Mutating a nanobody against a bacterial acetyltransferase

The target is [ribosomal protein bS18]-alanine N-acetyltransferase from Falseniella ignava.

Target sequence: MQRLTGKQLTPAQKELIIESFSEFNDTLATFRTERDNPYTVYYIEEGIGYVAGVELAGELEILRCYISPAYRGQGYGYELLRSVLEQTTLERCFLEVRVSNQRARSLYERVGFVTLDVRRNYYKNPNEDAIIMEWSEANFDNETNFSH

Starting nanobody, numbered sequentially along the chain: QVQLVESGGGPVEAGGSLRLSCAASGRTDSIAYMAWFRQAPGKEREFLSVLNWKTGRTSIADSVKGRFTMSRDPAKITVYLQMNGLKPEDTAVYYCAASRPGSSLRKLLSGSGRDWGQGTQVTVSS

Folding the sequences together gives this model.
């Protein structure tokens, strides 16, 4: 797994992210804006999947988690997320997910996220509530704290 | 609502140093992040740094990394911006901002924070 900024993405890594556009209703324009943000990070498992987020002050806001269809149902999503959370600089991670997205919610719960809040009518097309989920260093292995 | 008062700005020669302060008052129990921005004449507001109030962790914009550092005094509910090696292009109004818990990091970066100070002028002469 590699941690990359938008300026560090290779053409092959951009193609992996573009592959995911149909699932997230992204466009080349929204991806360009995202990459231009210097605090956007991409955690990439080459050819398999990625996590996109914004990282500041020891915290990560996850924007997307994507596994290429050929690798789904094999635990790669769990391993990728676990690898991201094991980064020694992260103290807290959070995300929004549609209440109806039970598969993603179950995955996040398995890696140690808990529900923090619910935001009514957060999503559009269709309208839907969002669940705000949080992982913190306290929800993870206690042996990691002394190197920070 | 949180009230923010910046101080410590003024004229300085190139290569010099300044320390800005931002004191918070009012509903300070709702502060999750405090941040520094600046706005030069004719330019858009620029994010400089953020401090996580719970942990004290900071992030510094690449444009000022190595020259600027952010810190806090929890007892005074105050954050600081130490600015070293100042250049004429650092001339701007410097703003402090505070954000509530649950604020998006993306919105914090854009300056969509809820509470702003009035700013303090920094002028760097060559």
């Amino acid at each position: 797994m590699q941690r990359l900024t938008g300026k560090q993405l290779t053409p092959a890594q951009k193609e992996l992210i573009i592959e995911s556009f149909s699932e997230f209703n992204d466009t080349l324009a929204t991806f360009r804006t995202e990459r231009d943000n210097p605090y956007t990070v991409y955690y990439i498992e080459e050819g398999i999947g990625y996590v996109a987020g914004v990282e500041l002050a020891g915290e990560l806001e996850i924007l997307r988690c994507y596994i290429s269809p050929a690798y789904r149902g094999q635990g790669y999503g769990y391993e990728l997320l676990r690898s991201v959370l094991e980064q020694t600089t992260l103290e807290r991670c959070f995300l929004e997910v549609r209440v109806s997205n039970q598969r993603a919610r179950s995955l996040y719960e398995r890696v140690g996220f808990v529900t923090l809040d619910v935001r009514r009518n957060y999503y559009k097309n269709p309208n839907e509530d969002a669940i705000i989920m949080e992982w913190s260093e306290a929800n993870f292995d206690n042996e990691t704290n002394f190197s920070h | 609502q949180v009230q923010l008062v910046e101080s410590g700005g003024g004229p300085v020669e190139a290569g010099g140093s300044l320390r800005l302060s931002c004191a918070a008052s009012g509903r300070t129990d709702s502060i999750a992040y405090m941040a520094w921005f600046r706005q030069a004449p004719g330019k858009e507001r620029e994010f400089l740094s953020v401090l996580n109030w719970k942990t004290g962790r900071t992030s510094i914009a690449d444009s000022v990394k190595g020259r600027f550092t952010m810190s806090r005094d929890p007892a005074k509910i105050t954050v600081y911006l130490q600015m070293n090696g100042l250049k004429p292009e650092d001339t701007a109004v410097y703003y402090c901002a505070a954000s509530r818990p649950g604020s998006s990091l993306r919105k914090l970066l854009s300056g969509s924070g809820r509470d702003w100070g009035q700013g303090t002028q920094v002028t760097v002469s060559s």

All structures and binding outcomes here are computed predictions, and none comes from an experiment.

Step 1. Q: Can you tell me whether the binder mutations p.Asn52Tyr in CDR2 and p.Arg106Trp in CDR3 damage the interface? A: Yes, predicted binding suffers, so the starting design remains the parent, our best so far. Tyr52 trades a hydrogen bond to target Glu59 for contacts with Ala57, Glu91 and Arg92. Trp106 gives up salt bridges to target Glu61 and Glu96 and lies against Asn37, Tyr39 and Val54 in a shifted pose. Losing a positive charge beside those glutamates may be costly, though neither mutation is isolated.

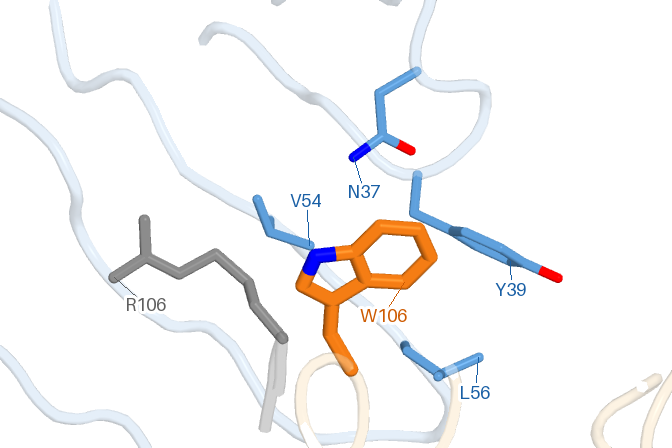
The p.Arg106Trp site, with the old binder laid onto the new pose, shows the old side chain in gray, the new in orange, and target Asn37, Tyr39, Val54 and Leu56 in blue. Each close-up shows one of several predicted models, with close polar atoms joined by dashes; the text counts only contacts that most of the models share.

Step 2. Q: Do p.Arg106Gln and p.Leu109Met, both in CDR3, raise, lower or preserve binding? A: They lower predicted binding sharply, and the parent stays. No reliable pose emerges, so only the old contacts can guide us. Neutral glutamine cannot reproduce the arginine's salt bridges, and methionine may fit target Tyr39 and Leu56 less well than leucine does.

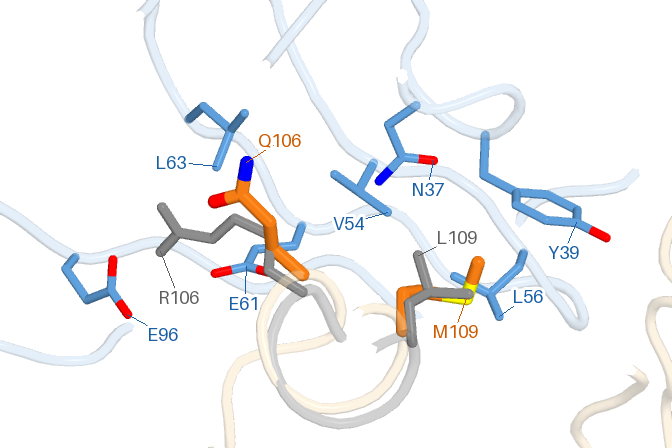
Mutations p.Arg106Gln and p.Leu109Met appear with target Tyr39, Leu56, Glu61 and Glu96.

Step 3. Q: In which direction do p.Arg57Tyr in CDR2 and p.Leu109Asp push binding? A: Steeply downward in the prediction, so both are dropped. The variant cannot be placed with confidence. In the parent, Arg57 rests on target Ala57, hydrogen-bonds to the Thr89 backbone and pairs with Glu91. Tyrosine forfeits that charge pairing, while Asp109 brings a probably unwelcome charge to a hydrophobic patch.

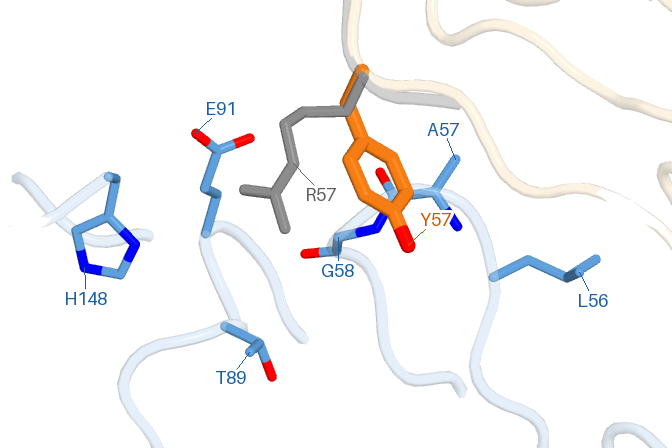
The variant is laid onto the parent's pose to show p.Arg57Tyr with target Ala57, Thr89 and Glu91.

Step 4. Q: How does a variant with p.Val50Trp and p.Arg57His, both in CDR2, compare with the parent in affinity? A: It is predicted to fall far short and is set aside. Its pose is uncertain, but tryptophan may be too bulky where valine meets target Leu56, and a mostly neutral histidine is probably a poor substitute for arginine beside target Glu91.

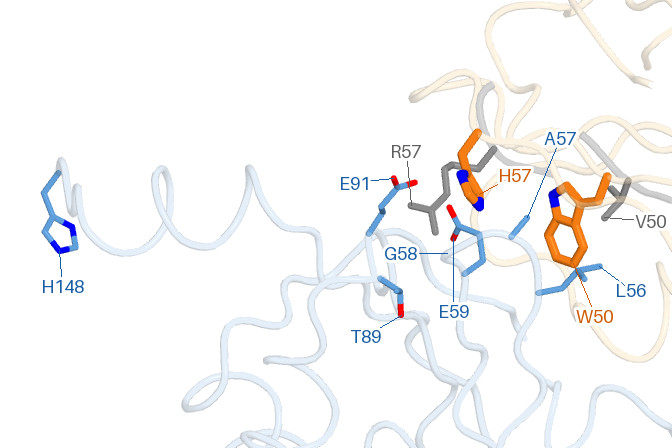
Mutations p.Arg57His and p.Val50Trp appear with target Leu56, Ala57, Thr89 and Glu91.

Step 5. Q: I need a binder at least as good as the parent. Does p.Leu105His in CDR3 clear that bar? A: Yes, it surpasses it in predicted binding and becomes the parent. His105 keeps the leucine's packing against target Val54, Leu56, Glu61 and Phe94 and its backbone bond to Glu61. It adds a hydrogen bond to the Val54 backbone and touches Glu59 and Leu60. A ring that both packs and hydrogen-bonds seems to suit these strands, even though binder Ser104 loses its bond to target Glu61.

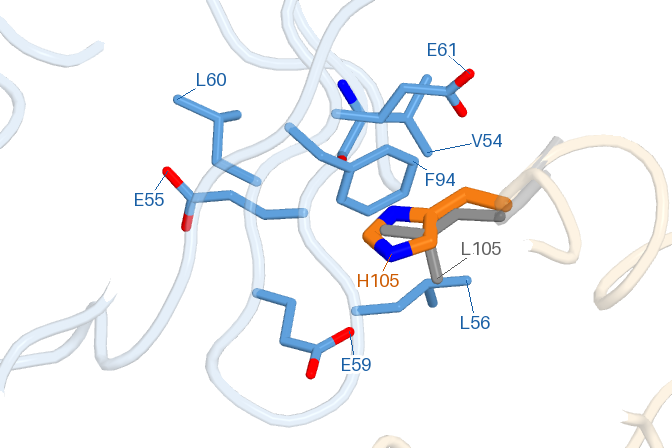
Mutation p.Leu105His appears with target Val54, Leu56, Glu59, Leu60, Glu61 and Phe94.

Step 6. Q: Would you say that p.His105Phe with p.Leu109Ser damages the interface? A: Yes, predicted binding suffers badly, and neither is kept. With no dependable pose, the explanation is an inference. Phenylalanine cannot make the histidine's hydrogen bond to target Val54, and small, polar serine offers little to target Tyr39 and Leu56.

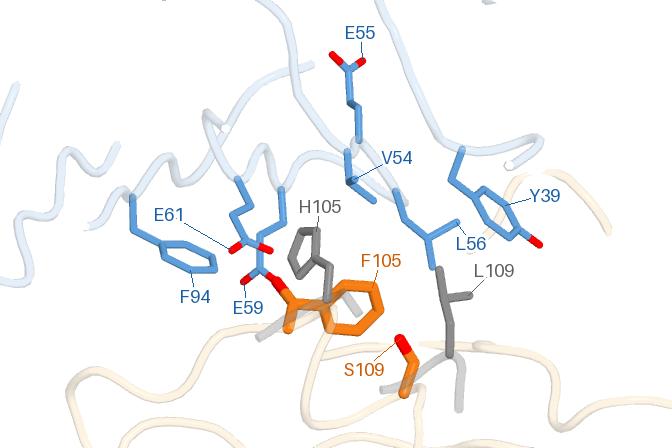
Mutations p.His105Phe and p.Leu109Ser appear with target Tyr39, Val54, Leu56 and Phe94.

Step 7. Q: Do p.Pro101Arg and p.Lys107Glu in CDR3 raise, lower or preserve binding? A: They raise predicted binding, and both join the parent. Neither position holds a steady contact with the target before or after, so direct contacts do not explain this. Nearby, binder Arg106 gains a backbone hydrogen bond to target Glu61 and recovers a salt bridge to Glu96 that had lapsed, perhaps because the loop settles differently.

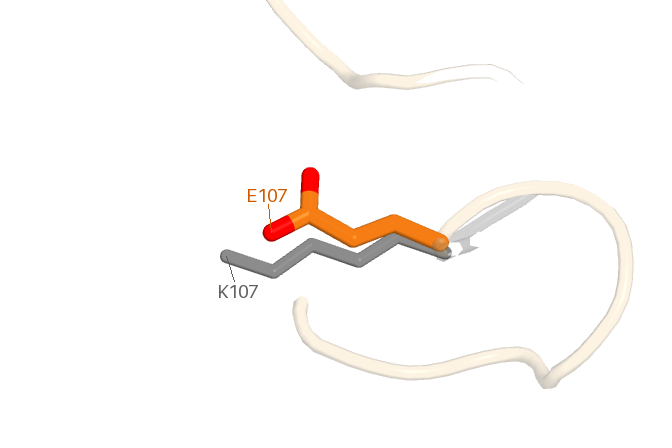
Mutation p.Lys107Glu is shown, with no target residue close enough to draw.

Step 8. Q: Which way do p.Ala32His in CDR1 and p.Gly102Thr in CDR3 push binding? A: Upward in the prediction, giving a new parent. Ala32 has no lasting contact, whereas His32 packs against target Glu59 and hydrogen-bonds to it. Gly102 only grazes target Arg119, whereas Thr102 makes a backbone hydrogen bond to it and lies against Leu116 and Asp117. Binder Arg101 also gains a salt bridge to target Glu134 and a backbone bond to Arg92, despite approaching that like charge. The wider footprint plausibly explains the gain.

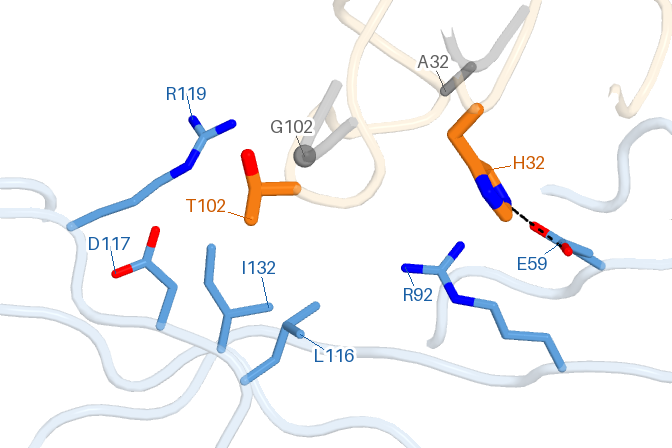
Mutations p.Gly102Thr and p.Ala32His appear with target Glu59, Leu116, Asp117 and Arg119.

Step 9. Q: I would like to know how p.Ser103Val with p.Ser104Thr, in CDR3, compares with the parent in affinity. A: It is predicted to outperform the parent and replaces it. Both serines merely brush the target, and Val103 still only skims target Phe94. Thr104, however, packs against target Glu61 and Glu96, and binder His32 reaches target Arg92. Threonine's extra methyl group may improve the fit, but the credit belongs to the pair.

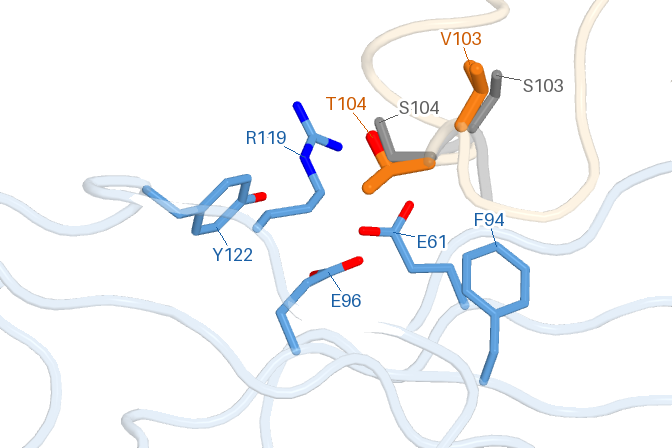
Mutations p.Ser104Thr and p.Ser103Val appear with target Glu61, Phe94, Glu96 and Arg119.

Step 10. Q: I need to match the parent or beat it. Does p.His105Trp manage that? A: No, its predicted binding falls far short, so His105 stays. Tryptophan hydrogen-bonds to the backbone of target Glu59 instead of Val54 and no longer packs against Glu59 or Leu60. Binder Val50 also loses target Leu56, and binder Leu109 loses target Tyr39. The larger ring may be wedging the surfaces apart.

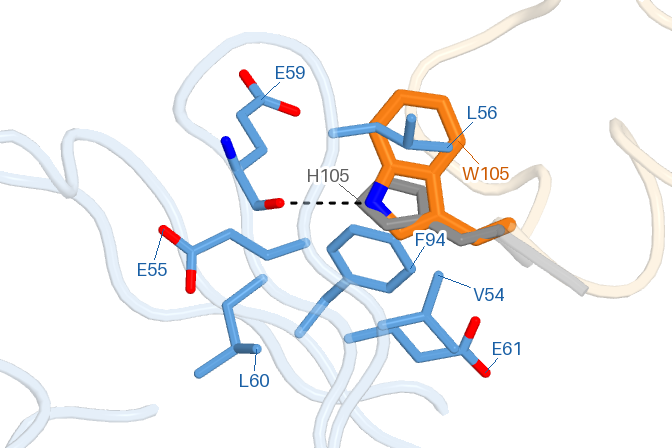
Mutation p.His105Trp appears with target Val54, Leu56, Glu59, Glu61 and Phe94.

Step 11. Q: Can you tell me whether p.Tyr33Phe in CDR1 and p.Thr104Pro damage the interface? A: Yes, binding is expected to suffer, and the parent stands. Phe33 still rests on target Glu59 but lacks the hydroxyl that hydrogen-bonds to it. Pro104 meets target Phe94 in place of Glu61 and Glu96, and may constrain the loop. Either change could be responsible.

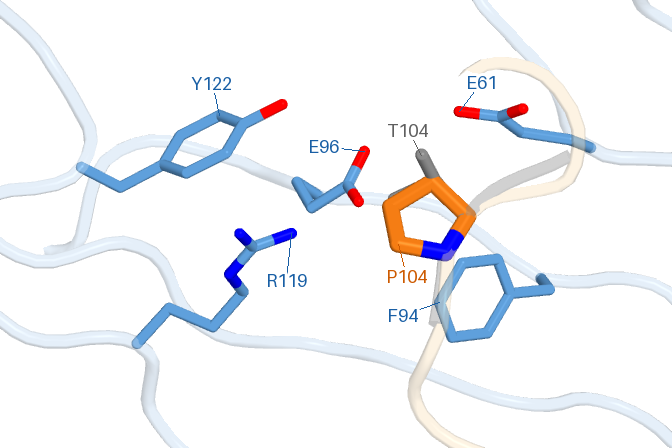
Mutation p.Thr104Pro appears with target Glu61, Phe94 and Glu96.

Step 12. Q: Does p.Tyr33Phe paired with p.Leu109Phe raise, lower or preserve binding? A: It lowers predicted binding, and neither is kept. Phe109 contacts target Tyr39 and Leu56 as leucine does, but Phe33 again lacks the bond to target Glu59, and binder Asn52 loses one to the backbone of target Ala57. The repeated setback suggests that the hydroxyl matters, although p.Tyr33Phe has a partner each time.

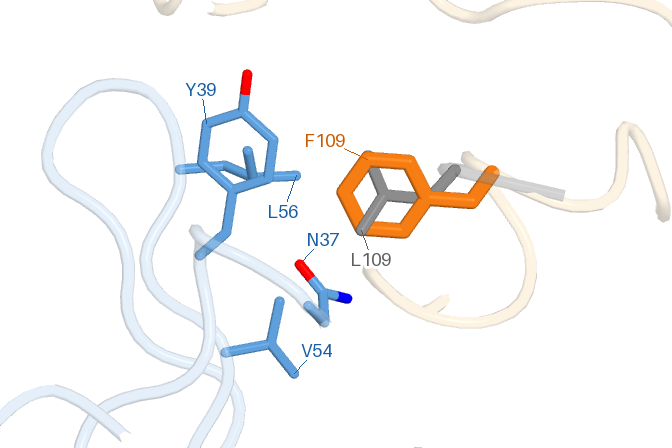
Mutation p.Leu109Phe appears with target Asn37, Tyr39, Val54 and Leu56.

Step 13. Q: In which direction do p.Asn52Val in CDR2 and p.Arg114Leu in CDR3 push binding? A: Upward, as computed, and both are carried forward. Val52 exchanges hydrogen bonds to target Ala57 and Glu59 for packing against Glu59. Position 114 has no steady target contact with either residue. Binder Thr104 and Arg106 gain packing against target Phe94 and Glu61, respectively. A snugger fit may outweigh the lost bonds, but the contacts do not settle which mutation helps.

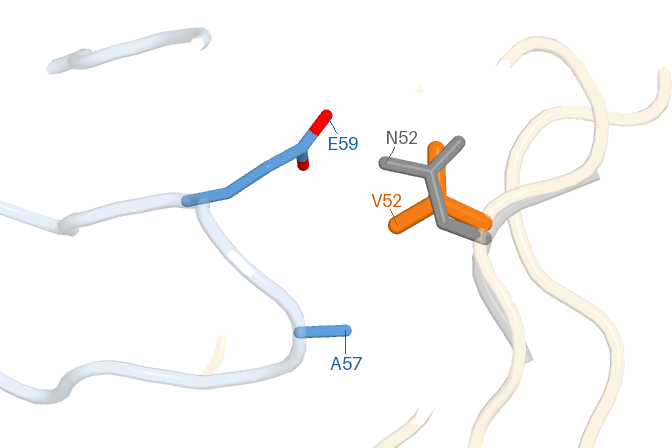
Mutation p.Asn52Val appears with target Ala57 and Glu59.

Step 14. Q: How does p.His105Asp with p.Leu109Glu compare with the parent in affinity? A: It is predicted to fall far below, and is discarded. No trustworthy pose is found. Aspartate would replace a well-packed ring with negative charge beside target Glu59 and Glu61, while glutamate would put charge against target Tyr39 and Leu56. Repulsion and lost hydrophobic packing are plausible causes.

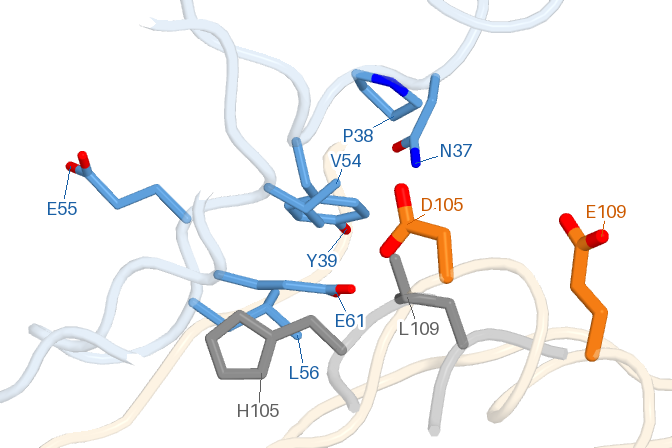
The variant is laid onto the parent's pose to show p.His105Asp and p.Leu109Glu with target Tyr39, Val54, Leu56 and Glu61.

Step 15. Q: I need a binder no worse than the parent. Does p.Val103Phe with p.Leu109Phe qualify? A: No, predicted binding falls far short, and the parent stays. Phe103, like valine, hardly reaches target Phe94. Phe109 adds target Val54 to its contacts, but binder Thr104 loses target Phe94, and binder Arg106 loses its packing and backbone bond with target Glu61. The added bulk may dislodge the middle of CDR3.

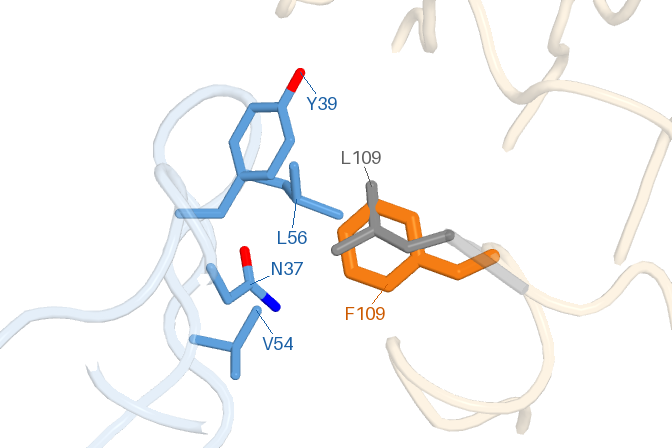
Mutation p.Leu109Phe is drawn beside target Asn37, Tyr39, Val54 and Leu56.

Step 16. Q: Would you say that p.Arg57Leu and p.Thr58Asp in CDR2 damage the interface? A: No, predicted binding roughly holds, though the parent is retained. Leu57 still lies against target Ala57 but gives up the Thr89 hydrogen bond and the Glu91 salt bridge. Asp58, like threonine, only grazes target Ala57. The arginine's polar contacts therefore look dispensable here, which cautions against blaming steps 3 and 4 on their loss.

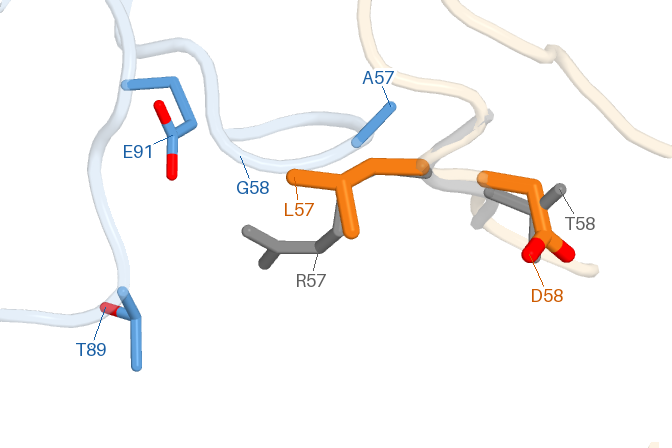
Mutations p.Arg57Leu and p.Thr58Asp appear with target Ala57, Gly58, Thr89 and Glu91.

Step 17. Q: Does p.Glu107Gln raise, lower or preserve binding? A: It leaves predicted binding about the same, and the parent keeps Glu107. By now that glutamate forms a salt bridge with target Arg119, which glutamine replaces with a hydrogen bond. A neutral polar partner seems to be enough.

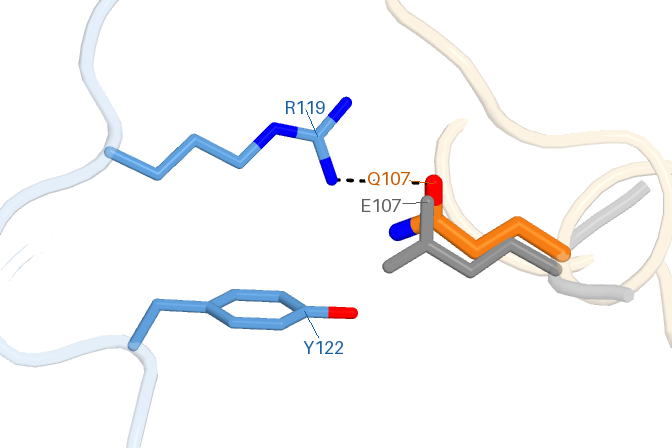
Mutation p.Glu107Gln appears with target Arg119 and Tyr122.

The best design overall comes from step 13 and is predicted to bind far better than the start, with a confidently modelled interface. It carries p.Ala32His, p.Asn52Val, p.Pro101Arg, p.Gly102Thr, p.Ser103Val, p.Ser104Thr, p.Leu105His, p.Lys107Glu and p.Arg114Leu.

Final sequence: QVQLVESGGGPVEAGGSLRLSCAASGRTDSIHYMAWFRQAPGKEREFLSVLVWKTGRTSIADSVKGRFTMSRDPAKITVYLQMNGLKPEDTAVYYCAASRRTVTHRELLSGSGLDWGQGTQVTVSS

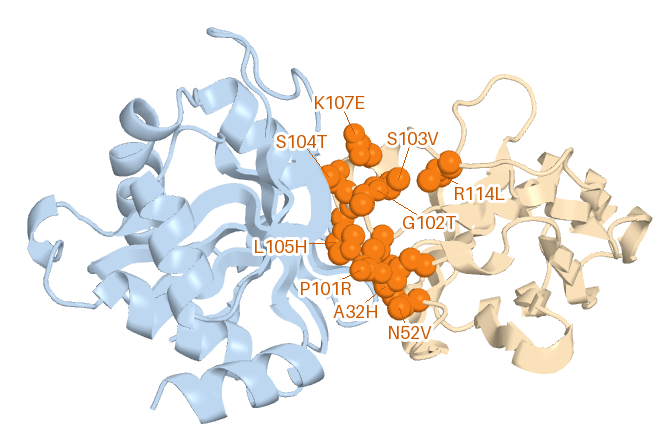
The final complex shows the target in pale blue, the binder in pale orange and the side chains that differ from the start as orange spheres.

What does this target want from a binder? The predictions favor a CDR3 that matches strands where glutamates lie among hydrophobic residues. The clearest case is binder position 105, where histidine packs and hydrogen-bonds to the target backbone, beating both leucine and tryptophan. Around it, the favored design has Arg106 pairing with target Glu61 and Glu96, and modest hydrophobic side chains at Val50 and Leu109 covering target Leu56, with Leu109 and framework Phe47 against target Tyr39.

Paired mutations support, less directly, hydrogen-bond donors at binder positions 32 and 33 and valine at 52 around target Glu59, threonines at 102 and 104, and Arg101 facing target Glu134. Binder positions 57 and 107 appear able to do without their salt bridges.

The predictions disfavor tryptophan at binder position 105, and variants that remove Arg106 or the Tyr33 hydroxyl, put a bulky ring at 50, or place acids at 105 or 109. Every variant replacing Leu109 fares worse, always alongside another mutation, so leucine is the safer choice there.